The starting design is a nanobody modelled against deoxyguanosine kinase from a percomorph fish. It sits with CDR2 and CDR3 against a patch of loops and helix edges.

Target: MLYDKPSRWSYTFQSYASLSRLRAQLQGPSVKLQQAENPVQFYERSVYSDRYVFASNLFESGDLTDTEWSVYQDWHTWLLNHFEPDITLDGIIYLRAPPQRCMQRLMHRGRDEERGIPLEYLEQLHFKHEAWLYHKNLRLDFDYLSELPVLVLDVAEDFKNDKIKQAAIIEKVQEFLTLL

Starting nanobody: QVQLQESGGGTVQPGGSLKLSCSAAPEFFRKSRAVGWFRQAPGQEREFVAGIKLRLGRTYYADSVKGRFTISRDNAMNAVYLQMNSVKAEDTAVYYCAARSGLGGGFPKESFDYWGQGTQVTVSS

Folding the sequences together gives this model.
Amino acid sequence: MLYDKPSRWSYTFQSYASLSRLRAQLQGPSVKLQQAENPVQFYERSVYSDRYVFASNLFESGDLTDTEWSVYQDWHTWLLNHFEPDITLDGIIYLRAPPQRCMQRLMHRGRDEERGIPLEYLEQLHFKHEAWLYHKNLRLDFDYLSELPVLVLDVAEDFKNDKIKQAAIIEKVQEFLTLL
Amino acid sequence: QVQLQESGGGTVQPGGSLKLSCSAAPEFFRKSRAVGWFRQAPGQEREFVAGIKLRLGRTYYADSVKGRFTISRDNAMNAVYLQMNSVKAEDTAVYYCAARSGLGGGFPKESFDYWGQGTQVTVSS
């Protein structure tokens, strides 16, 4: 449905995705996490990236109308401010790779639903991540998020079967966690 | 042993001010990642009031207290404070200080490892 009529369904899909992610982040720590000596909770994506990377890109590409984008931003800001104490992040780990490398990895996976994703889309997402997390020149409506520490990890080279690169990445993450 | 002690509770008139303190043994807050103030009125669940992430100094507030309460810490990392301004009858509760050593989103009460004994705040006309 979304890939067939993207502008018709983009607002609905994006709004549902944001709501679902918010519900997941509002869940309390598991019993196992509560019992850990130095517990850490990782999230693959955040409700903030839903807006500042994905929804923003849909608007700029014409898949959200001006009204839909305005309404999305308004409820996103209001809802997340209401839950701010429950969903705060301590830091962000940005896995940085060129869009061409991301396309190679995408094509290697061979997922049917990912076929037809153009390189230009990955370039647009990359641009948004760079503005937010690398260059830090994206305007954010959440004050604490602007000052949040970001660890940039260069993952252009494959590390799946490279124990030395894996260990180096893990060491960088561990050092980053000590600063938070 | 109790590692956190609240003080500064008492009776205050509506619209008044009160400052709560949470003190700890030396070096305790340097090992902690977050401190939260929680409160519990009779017959109610313990609820989040204000929190601070200690390493970066970021502060967070429940909607019901935003603009009225301020959480802060001293420079020596020996105490965390809750400045309560423009208090209301609904602020009447036992106030607890809590700390945790771990990282994680938010301030769910289940993520806090250490709790003080609480201090009573009563707002009465």

Numbering runs sequentially along each chain, with no antibody scheme. All structures and binding effects here are computed, and none has been tested experimentally.

The nanobody's K53 forms a salt bridge with target D90, and its R33 and R55 reach the target's C-terminus. CDR3 makes backbone hydrogen bonds to target P39, P85, T88 and D90. This design begins as the current lead.

If we make R58E and F107I, do we lose predicted affinity? Binder R58 packs on target Y144 and forms a salt bridge with E147, while F107 bonds backbone to backbone with target P85. Yes, predicted affinity falls, and no reliable pose emerges. Glutamate might repel E147, but either substitution could be responsible.

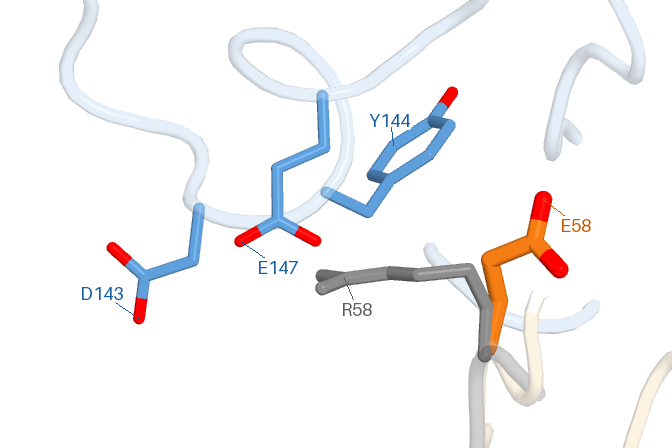
R58E, overlaid on the earlier pose near target D143, Y144 and E147, with the old side chain gray, the new one orange and target residues blue. Only one of the repeated predictions is pictured each time, with dashes for its possible hydrogen bonds; the description keeps to bonds found in a majority of the models.

How is the computed favourability of binding affected by R58S with L103M? Besides R58's contact with Y144 and E147, this alters a leucine that packs on target V40, D90, L177 and L180 and shares a backbone bond with P39. It goes down, leaving the pose uncertain. Flexible methionine may fit this largely hydrophobic patch less well, though its effect is not isolated.

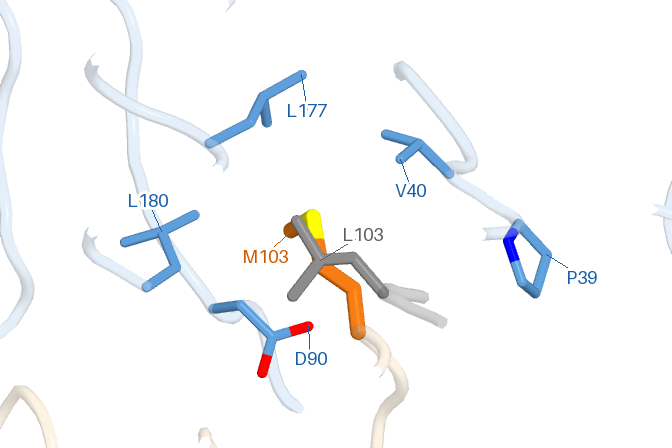
L103M beside target P39, V40, D90, L177 and L180.

Is predicted binding preserved in the G105E variant? This CDR3 glycine only grazes target Y43, D86 and T88. No, it is reduced, and the model cannot place the nanobody confidently. A residue with little contact may still have no room for a side chain.

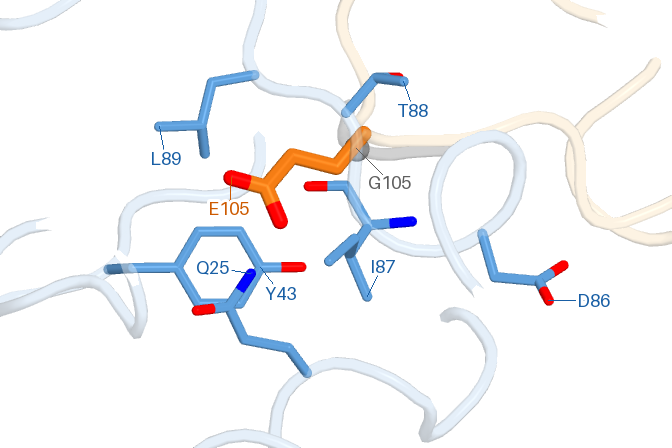
G105E, overlaid on the earlier pose near target Y43, D86 and T88.

If we introduce R58K and F107M, should we expect the binder to improve? These again replace the partners of target Y144, E147 and P85. No, expect a decline, with no dependable pose. Keeping a positive charge at 58 and a hydrophobic residue at 107 is evidently not enough.

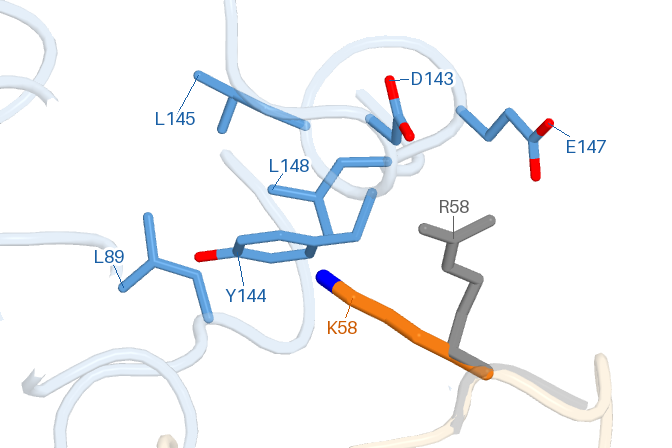
R58K, overlaid on the earlier pose near target Y144 and E147.

Does R58M with G106K improve modelled binding, or is it a liability? R58 pairs with target E147, and G106 hydrogen-bonds through its backbone to T88. The pair is a predicted liability, and its placement is unresolved. Methionine cannot form the salt bridge and lysine may crowd the loop, but their effects cannot be separated.

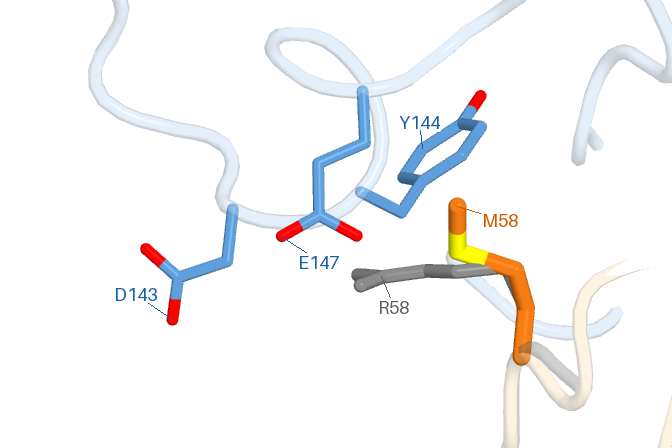
R58M, overlaid on the earlier pose near target D143, Y144 and E147.

If we make F107Y and E110I, do we lose predicted affinity? F107 has its backbone bond to target P85, and E110 rests against P29 and Q34. Yes, it falls, without a trustworthy pose. The earlier contacts do not reveal whether the added hydroxyl or the lost acid matters more.

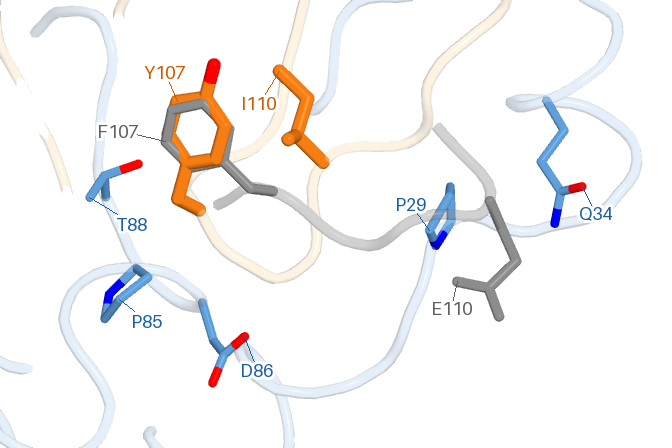
F107Y and E110I, overlaid on the earlier pose near target P29, Q34 and P85.

How does G105I affect the computed favourability of binding? Here a branched hydrophobic residue replaces the glycine that skims target Y43, D86 and T88. It goes down, and the pose is again in doubt. Since glutamate also fares worse, charge alone seems an unlikely explanation.

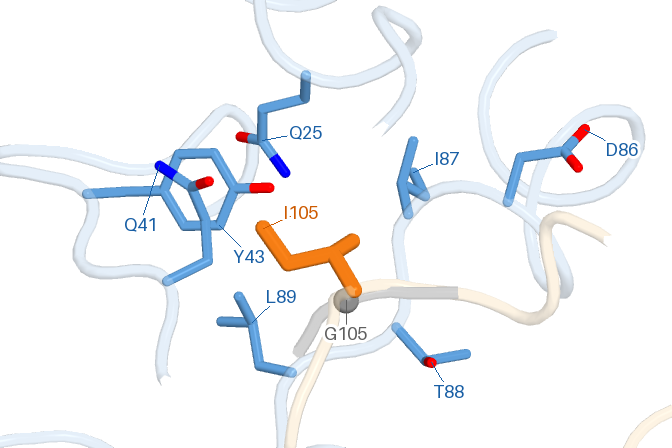
G105I, overlaid on the earlier pose near target Q41, Y43, D86 and T88.

Is predicted binding preserved with R58N and F107E? The original residues contact target Y144 and E147, and P85, respectively. No, it is reduced, with no settled arrangement. Losing a positive charge and adding a negative one may both be unwelcome on this acidic surface.

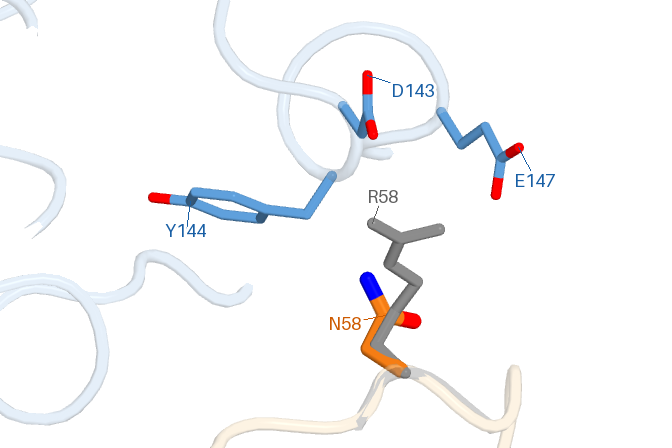
R58N, overlaid on the earlier pose near target D143, Y144 and E147.

If we introduce G105K, should we expect improvement? This puts a positive charge where glycine brushes target Y43, D86 and T88. No, expect a decline, again with an uncertain pose. Acidic, hydrophobic and basic replacements all fare worse, suggesting that the loop needs glycine's small size or backbone freedom.

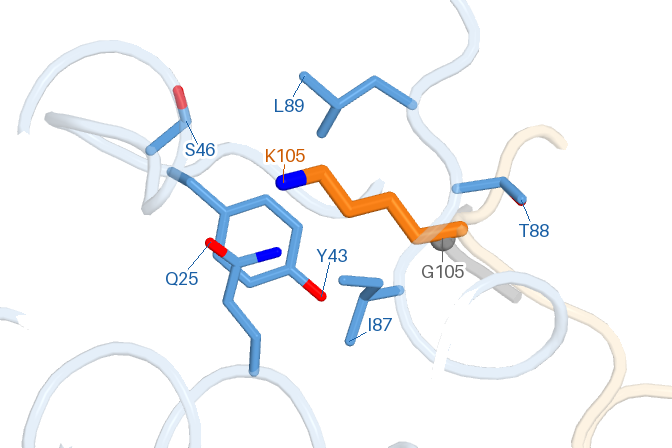
G105K, overlaid on the earlier pose near target Q25, Y43 and T88.

Does R58S with S101R help modelled binding, or is it a liability? R58 engages target Y144 and E147, while S101 lies lightly against E37 and N38. It improves predicted binding, and this design becomes the current lead. Neither new residue holds a steady contact, and binder K66 loses its bond to the backbone of target N81, so the contacts do not explain the gain. It does show that R58 is dispensable in this combination.

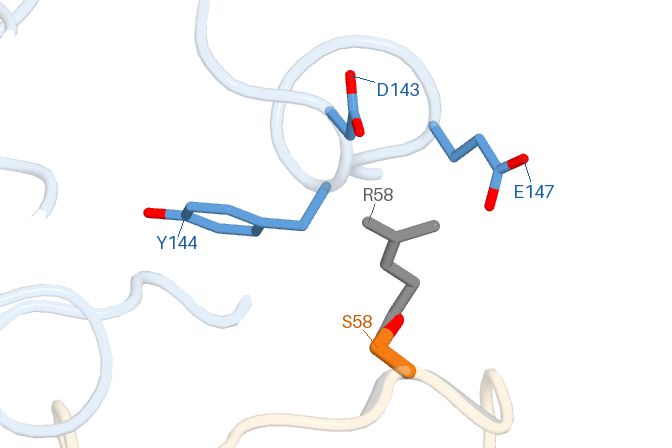
R58S beside target D143, Y144 and E147.

If we make S58R and P108L in this lead, do we lose predicted affinity? S58 has no consistent partner, and P108 packs on target P29. No, we gain a great deal, and this design takes over as the current lead, retaining R101.

R58 recovers its packing on Y144 and salt bridge with E147, while L108 packs on target L26 and D86. Leucine probably reaches hydrophobic surface that proline cannot, although neither substitution can claim the gain alone. Elsewhere, binder R100 pairs with target D90, Y60 bonds to T88, and K53 shifts its packing from D90 to T88. G106 gives up its bonds to T88.

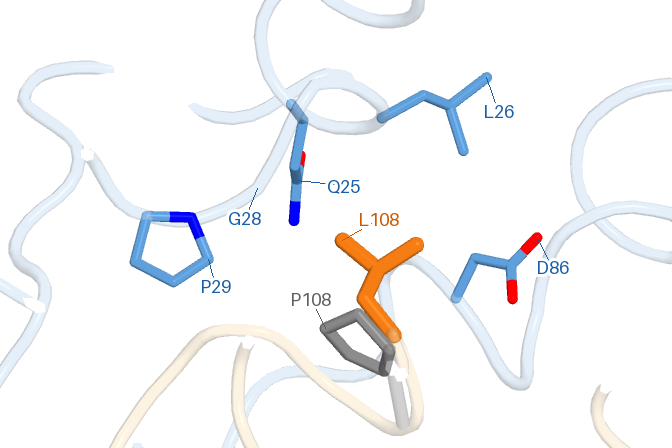
P108L beside target L26, P29 and D86.

How is the computed favourability of binding affected by R55K? In the current lead, R55 packs on target L180. It is essentially unaffected, so the lead stays. Lysine packs on L179 and L180 and bonds to the T178 backbone, suggesting that either long, basic side chain suits the target's C-terminus.

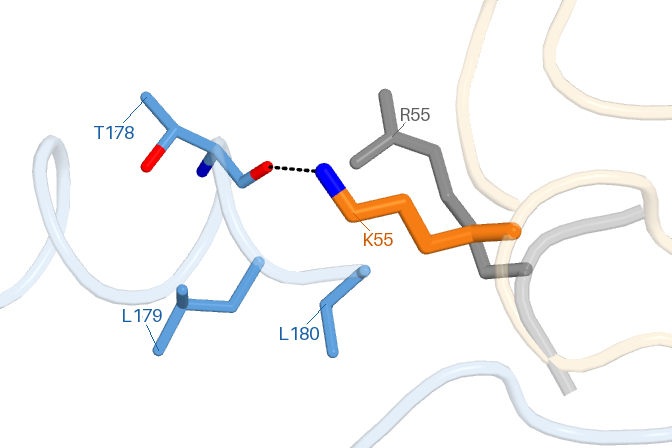
R55K beside target T178, L179 and L180.

Is predicted binding preserved in the Y60W variant? Y60 packs on target E84, P85 and T88 and hydrogen-bonds to T88. It is preserved and improved, making this the current lead. Tryptophan keeps that packing, extends it to Y144 and bonds to E84 instead. The broader ring plausibly covers this surface better, even though K53's packing on T88, the R100 salt bridge with D90 and a G105 backbone bond to Y43 disappear.

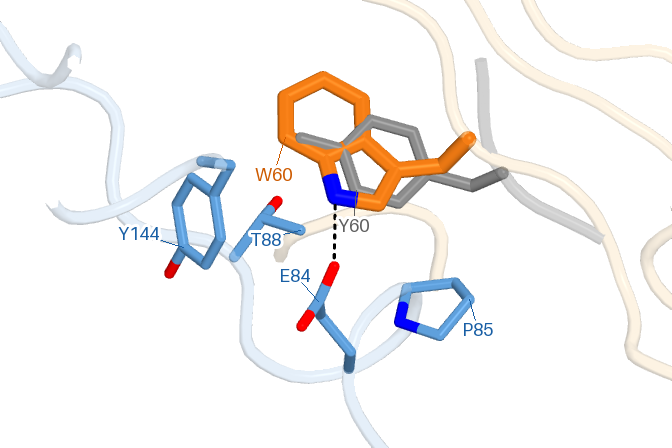
Y60W beside target E84, P85, T88 and Y144.

If we introduce G106Y, should we expect the binder to improve? G106 now makes only glancing contact with target P85, D86 and T88. No, expect a steep decline, with no credible pose. As at neighbouring G105, a bulky side chain probably crowds the target or distorts the loop.

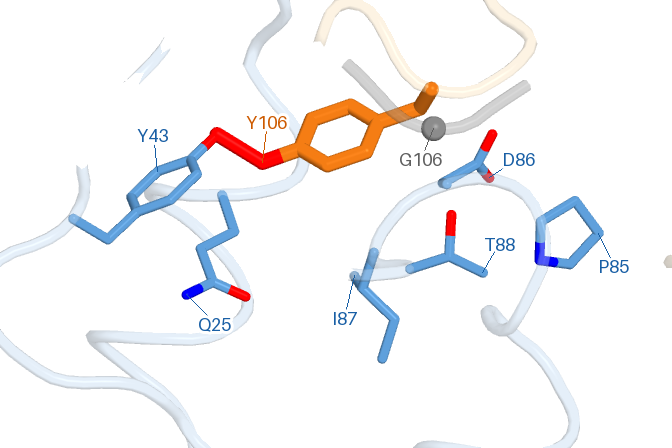
G106Y beside target Y43, P85, D86 and T88.

Does R55K with D113N improve modelled binding, or is it a liability? R55 now bonds to the target's T178 backbone and packs on L179 and L180, while D113 scarcely reaches Q34. Neither: the pair is predicted to be about neutral and is not carried forward. K55 keeps the T178 and L180 contacts, and N113 bonds to the backbone of target A36 and E37. Binder R100 regains D90 and E110 packs on Q34, but S111 leaves P29. Extra hydrogen bonds need not help, perhaps because they merely replace bonds to water.

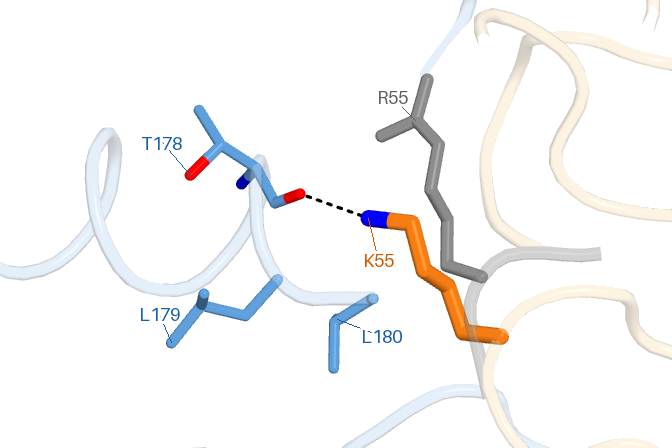
R55K beside target T178, L179 and L180.

The best design overall carries Y60W, S101R and P108L, with R58 restored. Its predicted binding is far better than the start's, though the modelled interface is only moderately confident.

Final nanobody: QVQLQESGGGTVQPGGSLKLSCSAAPEFFRKSRAVGWFRQAPGQEREFVAGIKLRLGRTWYADSVKGRFTISRDNAMNAVYLQMNSVKAEDTAVYYCAARRGLGGGFLKESFDYWGQGTQVTVSS

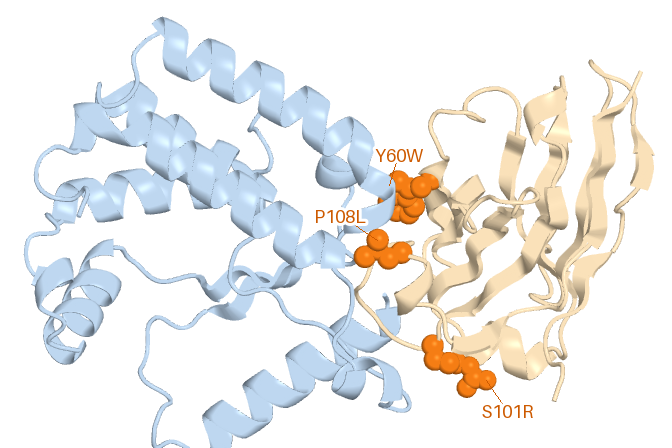
The final complex, with the target pale blue, the binder pale orange and side chains that differ from the start as orange spheres.

For this target, the predictions favor a broad aromatic residue at binder position 60, covering target E84, P85, T88 and Y144. The best model also has K53 paired with D90, L103 against V40, L177 and L180, and F107 on P85. Arginine and lysine serve about equally at 55.

Leucine at 108, facing target L26 and D86, and arginine at 101 are worth keeping, though each arrives with another substitution. Arginine is a reasonable choice at 58, but its salt bridge with E147 is not a steady feature of the final model. Above all, the predictions favor keeping glycine at 105 and 106 and avoiding large side chains there, where CDR3 runs close to the target.